# A helical minibinder against a Sphingomonas DUF2384 protein

The target was a DUF2384 domain-containing protein from Sphingomonas sp. ID1715, possibly just one domain of it.

Target sequence: MPSQETPPGGQIDELAEPALRTFFRIAEAWSLNDPEQMRVLGISSLALLRAWRGEGLSSFDEEALERISLVIGIFKAINTLLPDAARANAWMRSPNKAPLLQGETAVAFIVDGDLARLQALRAYLDAEVGHD

Starting design: MRLLELLLALFKELMDFIYFFISSGGGNEDQKKMQKNIFEFAEKVFKAIYVQLEKEEERRKKKKKKKKKKKKKKKN

In silico complex, binder last:
């Protein structure tokens, strides 16, 4: 019997903890500071960011999950292209002449906060992986 | 993006990442911790997909029942 303990639409809530745990490990690998993490996650409250590191997962939603999915894809793609973890992580902060980045670093590109930039970087790196 | 589409894309991403770890031979402790996180995340995403598919099937069955009741009332 469904009851008040299984509210409708709670599937995203059940994914929040594993999604955020994975994101924070990637953020550590890329040495993202708190403002950068907020921008990538699409949130504007430091208090919310700190809650998401702990047990306060309120306001986690489909967009946050989508952003984390893109971050995971970016991380996997760059570590596929650059099997040395230190080089893959350093790539994220190296100025890049690729047409998409036009001299920016990948970190600077995605901390803009626009979901479209996460999508664009992911697509770019997927194409690079496919050329293999 | 519909939730099911997001979950399917995410599941594919996580499974590709698991394959990457297996193929690379995984090395240090940080990589092993990330692999464990990805496995656990993938399991939860798989369960969420299953739940979402059951919800979509139930909604389709309810729509079919409503259409059949409408056709019966028009016929009578």
């Amino acid at each position: 019997m469904p009851s008040q303990e299984t509210p409708p639409g709670g599937q995203i809530d059940e994914l929040a903890e594993p999604a955020l745990r994975t994101f924070f490990r990637i953020a550590e690998a890329w040495s993202l500071n708190d403002p950068e993490q907020m921008r990538v996650l699409g949130i504007s409250s430091l208090a919310l960011l700190r809650a998401w590191r702990g047990e306060g997962l309120s306001s986690f939603d489909e967009e946050a999950l989508e952003r984390i999915s893109l971050v995971i894809g970016i991380f996997k793609a760059i570590n596929t292209l650059l099997p040395d973890a230190a080089r893959a992580n350093a790539w994220m902060r190296s100025p890049n002449k690729a047409p998409l980045l036009q001299g920016e670093t990948a970190v600077a590109f995605i901390v803009d906060g626009d979901l479209a930039r996460l999508q664009a970087l992911r697509a770019y790196l997927d194409a690079e992986v496919g050329h293999d | 993006m519909r939730l099911l589409e997001l979950l399917l894309a995410l599941f594919k991403e996580l499974m590709d990442f698991i394959y990457f770890f297996i193929s690379s031979g995984g090395g240090n402790e940080d990589q092993k911790k990330m692999q464990k996180n990805i496995f656990e995340f993938a399991e939860k995403v798989f369960k969420a997909i299953y739940v979402q598919l059951e919800k979509e099937e139930e909604r389709r069955k309810k729509k079919k029942k409503k259409k059949k009741k409408k056709k019966k009332k028009k016929k009578n």

This 76-residue minibinder laid two helices across a helical face of the target. Helix 1 ran from target I12 past L65, S69 and I72 to N79 and T80. Helix 2 came back past target R25, R21 and P18 to Q11. All structures here, and all verdicts on whether binding rose, fell or held, were computed rather than measured.

Each trial mutated the binder that ranked best at the time, called the current lead.

## The charged contacts of both helices

Trial 1 was L6R/E13Q. Binder L6 had packed against target E62, L65 and E66, while E13 had formed a salt bridge with target R122 and a hydrogen bond to the backbone of G73. The variant's predicted interaction lost strength against the starting design. R6 paired with target E62, and Q13 hydrogen-bonded to target S69 and R122. These polar contacts may not have repaid the lost leucine packing, though neither mutation was tested alone.

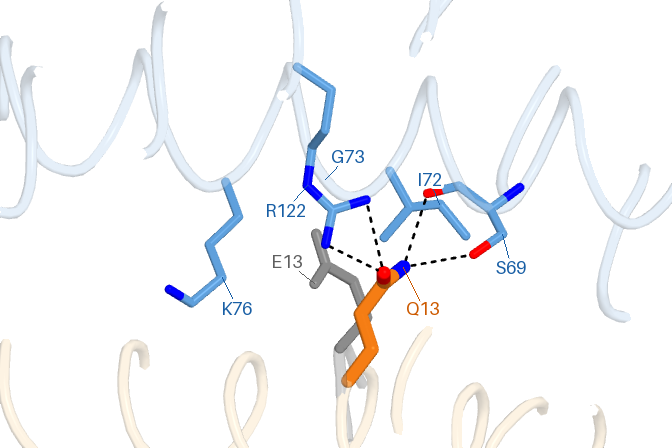
E13Q beside target S69, G73 and R122, with the old side chain in gray, the new one in orange and target residues in blue. Dashes in these pictures mark polar contacts in a single prediction; the description keeps to bonds found in a majority of the models.

Trial 2 combined R2K/E13K/N37V. Binder R2 had grazed target E62, E13 had paired with target R122, and N37 had hydrogen-bonded to target R21. Predicted binding was far weaker. The binder could not be placed reliably, so its new contacts were unknown. Lysine facing an arginine and valine's inability to replace a side-chain hydrogen bond were both plausible causes.

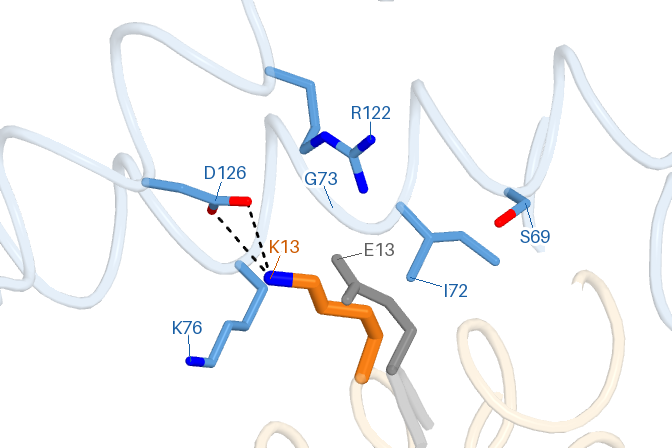
E13K with target S69, G73, R122 and D126.

Trial 3 made only N37D, at the asparagine that lay against target R21 and hydrogen-bonded to it. Relative to the starting design, predicted affinity was raised. D37 kept the packing and formed salt bridges with both target R21 and R25. Aspartate has nearly the shape of asparagine, so the gain probably came from placing a negative charge between two arginines. This variant became the current lead.

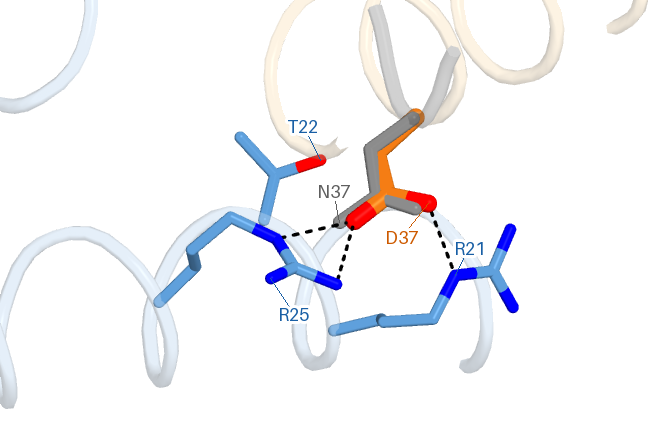
N37D with target R21, T22 and R25.

Trial 4 was E13K/D30P/R59K. Binder E13 and R59 had made salt bridges with target R122 and E5 respectively, and D30 had brushed target R25. The modelled interaction lost a great deal of strength against the current lead. K13 hydrogen-bonded to target S69, but both salt bridges vanished, and P30 and K59 had no lasting contact. A second large loss with E13K suggested repulsion by target R122, although proline could also have disturbed helix 2.

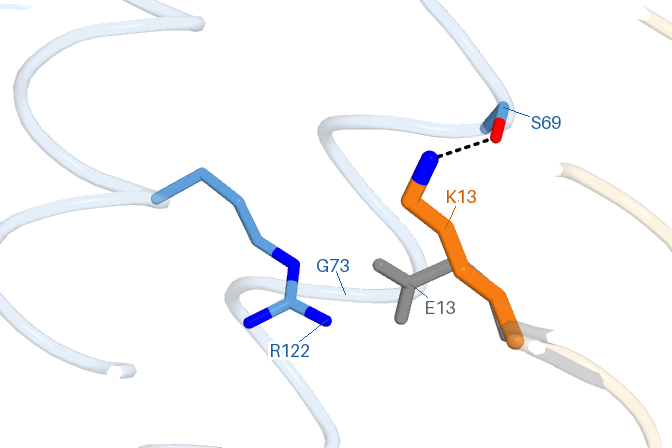
E13K with target S69, G73 and R122.

## The end near target Q11 and I12

Trial 5 paired L3I/Q52E. Binder L3 had rested on target I12, and Q52 had packed on target Q11 and hydrogen-bonded to it. Predicted binding was about the same. I3 and E52 kept the packing, while the hydrogen bonds from binder positions 48 and 52 to target Q11 disappeared. Those bonds apparently mattered little, and the current lead stayed.

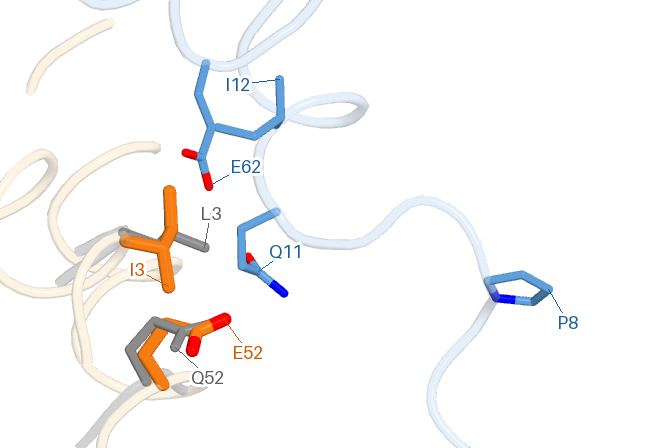
L3I/Q52E with target P8, Q11, I12 and E62.

## The middle of the interface and its rim

Trial 6 brought L10A/M34W/F41Y. Binder L10 had packed on target L65 and S69, M34 on target R25, I26 and F75, and F41 on target P18, A19, L65 and I72. Relative to the current lead, expected affinity was lowered. W34 and Y41 kept their predecessors' partners, but A10 hardly reached target S69, and binder L14 lost target I72. A gap left by alanine was a likely cause, though the two larger side chains may have contributed.

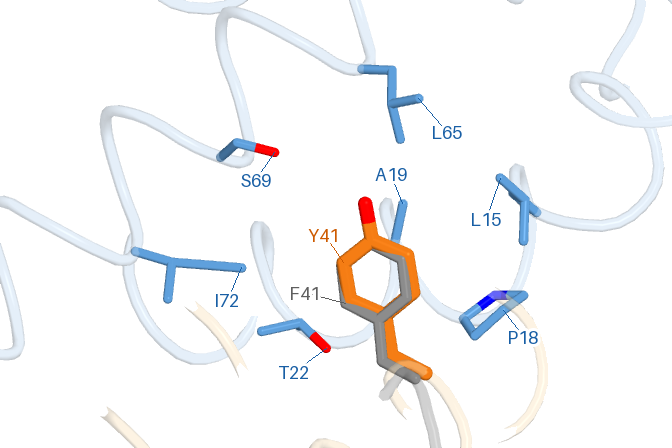
F41Y among target P18, A19, L65 and I72.

Trial 7 changed the same leucine over target L65 and S69 on its own, with L10Q. The computed interaction lost strength against the current lead. Q10 gained a hydrogen bond to target S69 but left target L65, and binder A48 lost its backbone bond to target Q11. Position 10 seemed to need hydrophobic contact more than a polar partner for the serine.

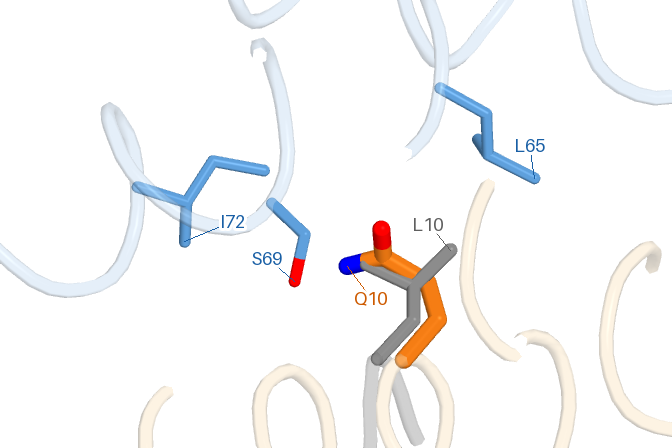
L10Q with target L65, S69 and I72.

Trial 8 was K33M/I38L/E40S. Binder K33 had lain along target R25, I38 had packed on target T22 and I72, and E40 had formed a salt bridge with target R21. Binding was predicted to be weaker. M33 still lay on target R25, but L38 only skimmed target T22 and S40 scarcely met target R21. Binder M34 and F41 also lost some packing. The missing salt bridge was a reasonable suspect, but was not isolated.

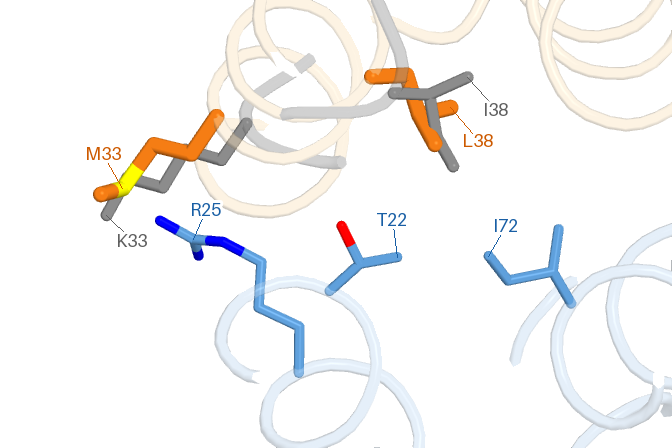
I38L and K33M with target T22, R25 and I72.

## The contacts around target R122

Trial 9 made E13Y/E40D, replacing the glutamates paired with target R122 and R21 respectively. Predicted affinity was neither clearly raised nor lowered. Y13 packed on target G73 and R122 and hydrogen-bonded to R122 and D126, which may have offset the lost charge pair. D40 kept its salt bridge, though it sat near the like-charged target E17. The current lead was unchanged.

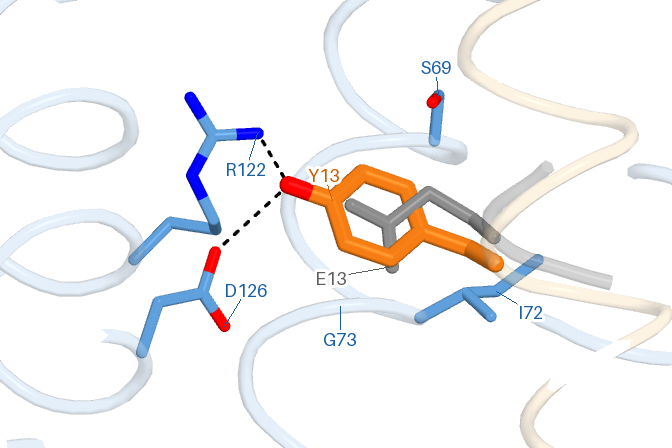
E13Y with target G73, R122 and D126.

Trial 10 was E13D/D30K/V51I. Binder E13 had paired with target R122, D30 had just reached target R25, and V51 had packed on target Q11. The modelled interaction roughly kept the strength of the current lead, which stayed in place. D13 retained the salt bridge, I51 retained the packing, and K30 made no consistent contact. Conserving both working contacts probably explained the tie.

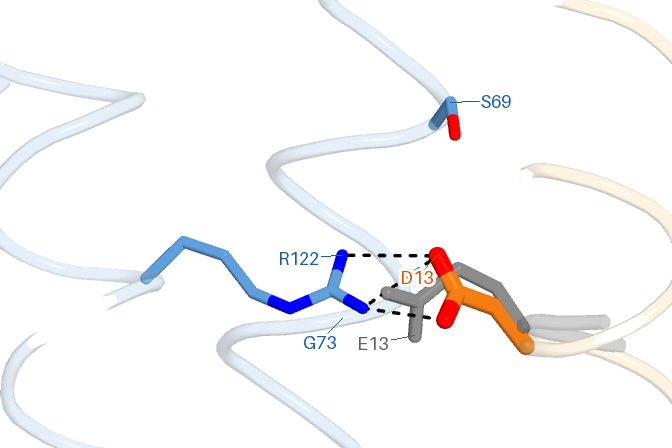
E13D with target S69, G73 and R122.

## The surface around target F75 and K76

Trial 11 combined L3I/F20L/K44L. Binder L3 had touched target I12, F20 target N79 and T80, and K44 target P18. Predicted binding was much the same, and the mutations were not kept. I3 added target E62, L20 held only target N79, and L44 stayed on target P18. Binder E13 and D16 gained salt bridges with target K76. Either the changes balanced out or these outer positions were forgiving.

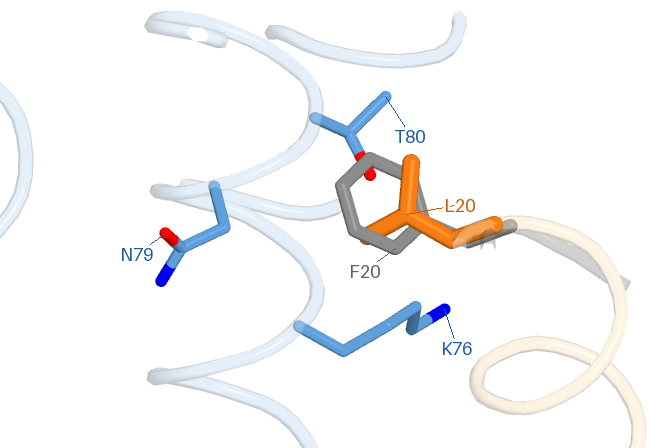
F20L with target K76, N79 and T80.

Trial 12 was F17D alone, at a binder ring that had packed on target I72, F75 and K76. Relative to the current lead, predicted affinity was sharply lowered, and no trustworthy bound arrangement emerged. Although target K76 offered a positive charge, aspartate probably could not replace the nonpolar contact and would have been costly to bury beside target I72 and F75.

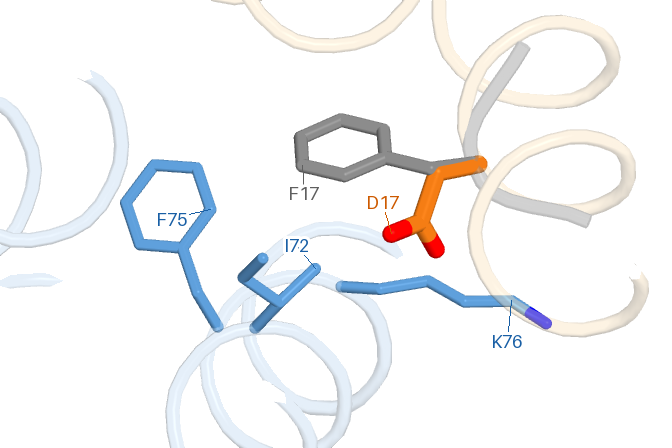
F17D with target I72, F75 and K76.

Trial 13 made F17L/M34L/I38V. Binder F17 had covered target I72, F75 and K76, M34 target R25, I26 and F75, and I38 target T22 and I72. The computed interaction gained strength over the current lead. L17 held target F75 and K76, L34 kept all the methionine's partners, and V38 barely met target T22. The thinner contacts did not explain the gain, though compact hydrophobic side chains may have fitted together better. All three mutations entered the new current lead, with no way to divide the credit.

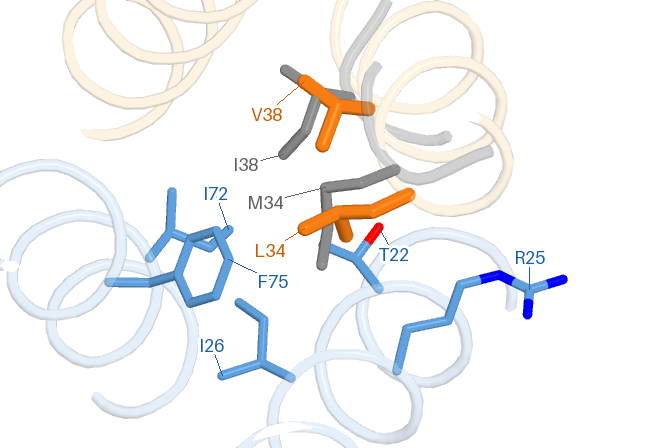
M34L and I38V with target T22, R25, I26, I72 and F75.

## The patches at target P18 and S69

Trial 14 was R2K/F41L. Binder R2 had lightly touched target E62, and F41 had spanned target P18, A19, T22, L65 and I72. Predicted binding was essentially the same, so the current lead remained. K2 behaved like the arginine, while L41 reached only target P18 and A19. New contacts elsewhere, including a salt bridge from binder D16 to target K76, may have compensated.

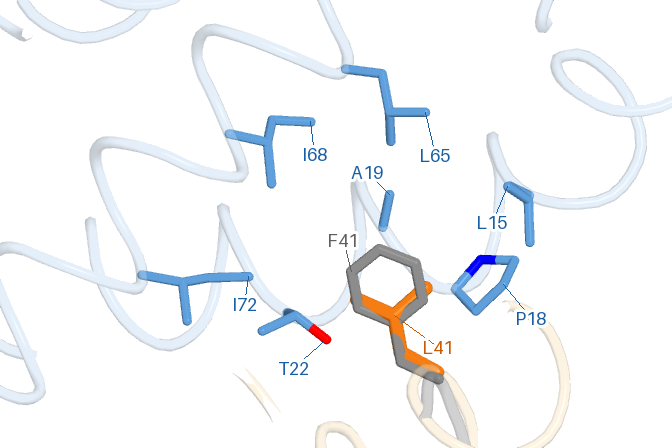
F41L with target P18, A19, T22, L65 and I72.

Trial 15 paired E13N/L53K. Binder E13 had held its salt bridge with target R122, whereas L53 had no regular contact with the target. Predicted affinity was raised, and this variant became the current lead. N13 hydrogen-bonded to target R122 and to both the side chain and backbone of target S69. K53 stayed out of the interface.

The short amide may have suited this site, but Q13 had made the same bonds in trial 1, where it came with L6R and fared worse. The bonds alone therefore did not settle the matter, and an indirect effect of L53K remained possible.

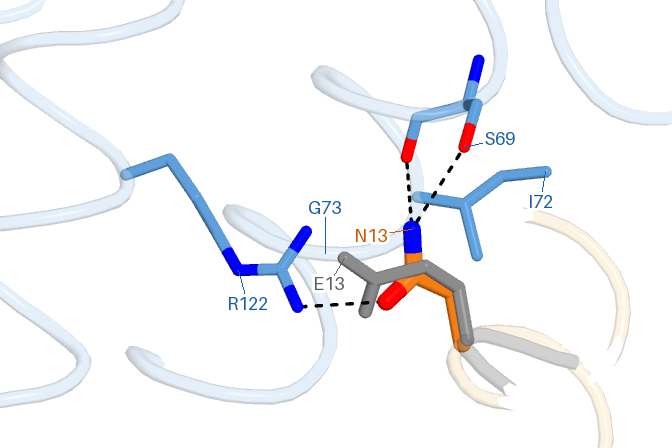
E13N with target S69, G73 and R122.

Trial 16 was L3F/N28T/F41L. Binder L3 had packed on target I12, loop residue N28 had made no stable contact, and F41 had covered target L15, P18, A19, T22 and I72. The modelled interaction kept about the strength of the current lead, without replacing it. F3 spread over target P8, Q11, I12 and E62, T28 stayed clear, and L41 retreated to target P18 and A19. Since F41L had also tied without L3F, the larger footprint at position 3 probably added little.

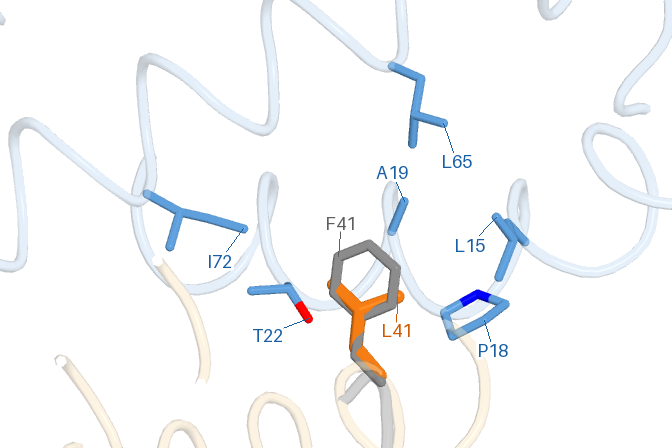
F41L with target L15, P18, A19, T22 and I72.

Trial 17 tried L3F/F41L/E54K, changing the same residues over target I12 and the P18 patch, plus a binder glutamate with no steady partner. Predicted binding was about the same. F3 and L41 repeated their contacts from trial 16, K54 stayed off the target, and binder K55 gained a hydrogen bond to target Q11. Leucine again seemed sufficient at position 41, and the current lead stayed.

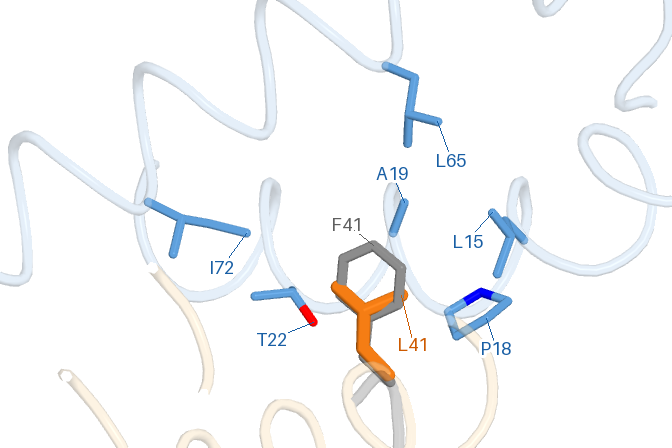
F41L among target L15, P18, A19, T22 and I72.

## The whole interface

The best design came from trial 15 and carried E13N/F17L/M34L/N37D/I38V/L53K. It ranked far above the start in predicted binding, with a confidently modelled interface.

Final design: MRLLELLLALFKNLMDLIYFFISSGGGNEDQKKLQKDVFEFAEKVFKAIYVQKEKEEERRKKKKKKKKKKKKKKKN

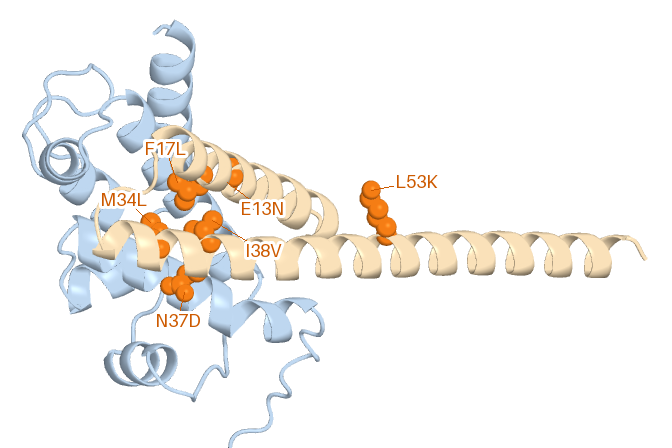
The final complex, with the target in pale blue, the binder in pale orange and side chains that differ from the start as orange spheres.

The predictions favored a hydrophobic center: leucine at binder position 10 against target L65, and leucines at 17 and 34 around target F75, which arrived together with valine at 38. Position 41 accepted phenylalanine or leucine over target P18 and A19. Keeping L6 looked prudent, while positions 3, 20, 44, 51 and 52 tolerated the replacements tried.

Around that center, the predictions favored acids facing the target's R21 and R25. Aspartate at binder position 37 was the clearest gain, and either acid served at 40. Position 13 did not need a salt bridge, and the best design used asparagine there to link target S69 and R122.

The changes to avoid, on these predictions, were aspartate at binder position 17, glutamine and probably alanine at 10, and probably lysine at 13. Removing the acid at 40 also looked risky, though it was only tried alongside other mutations.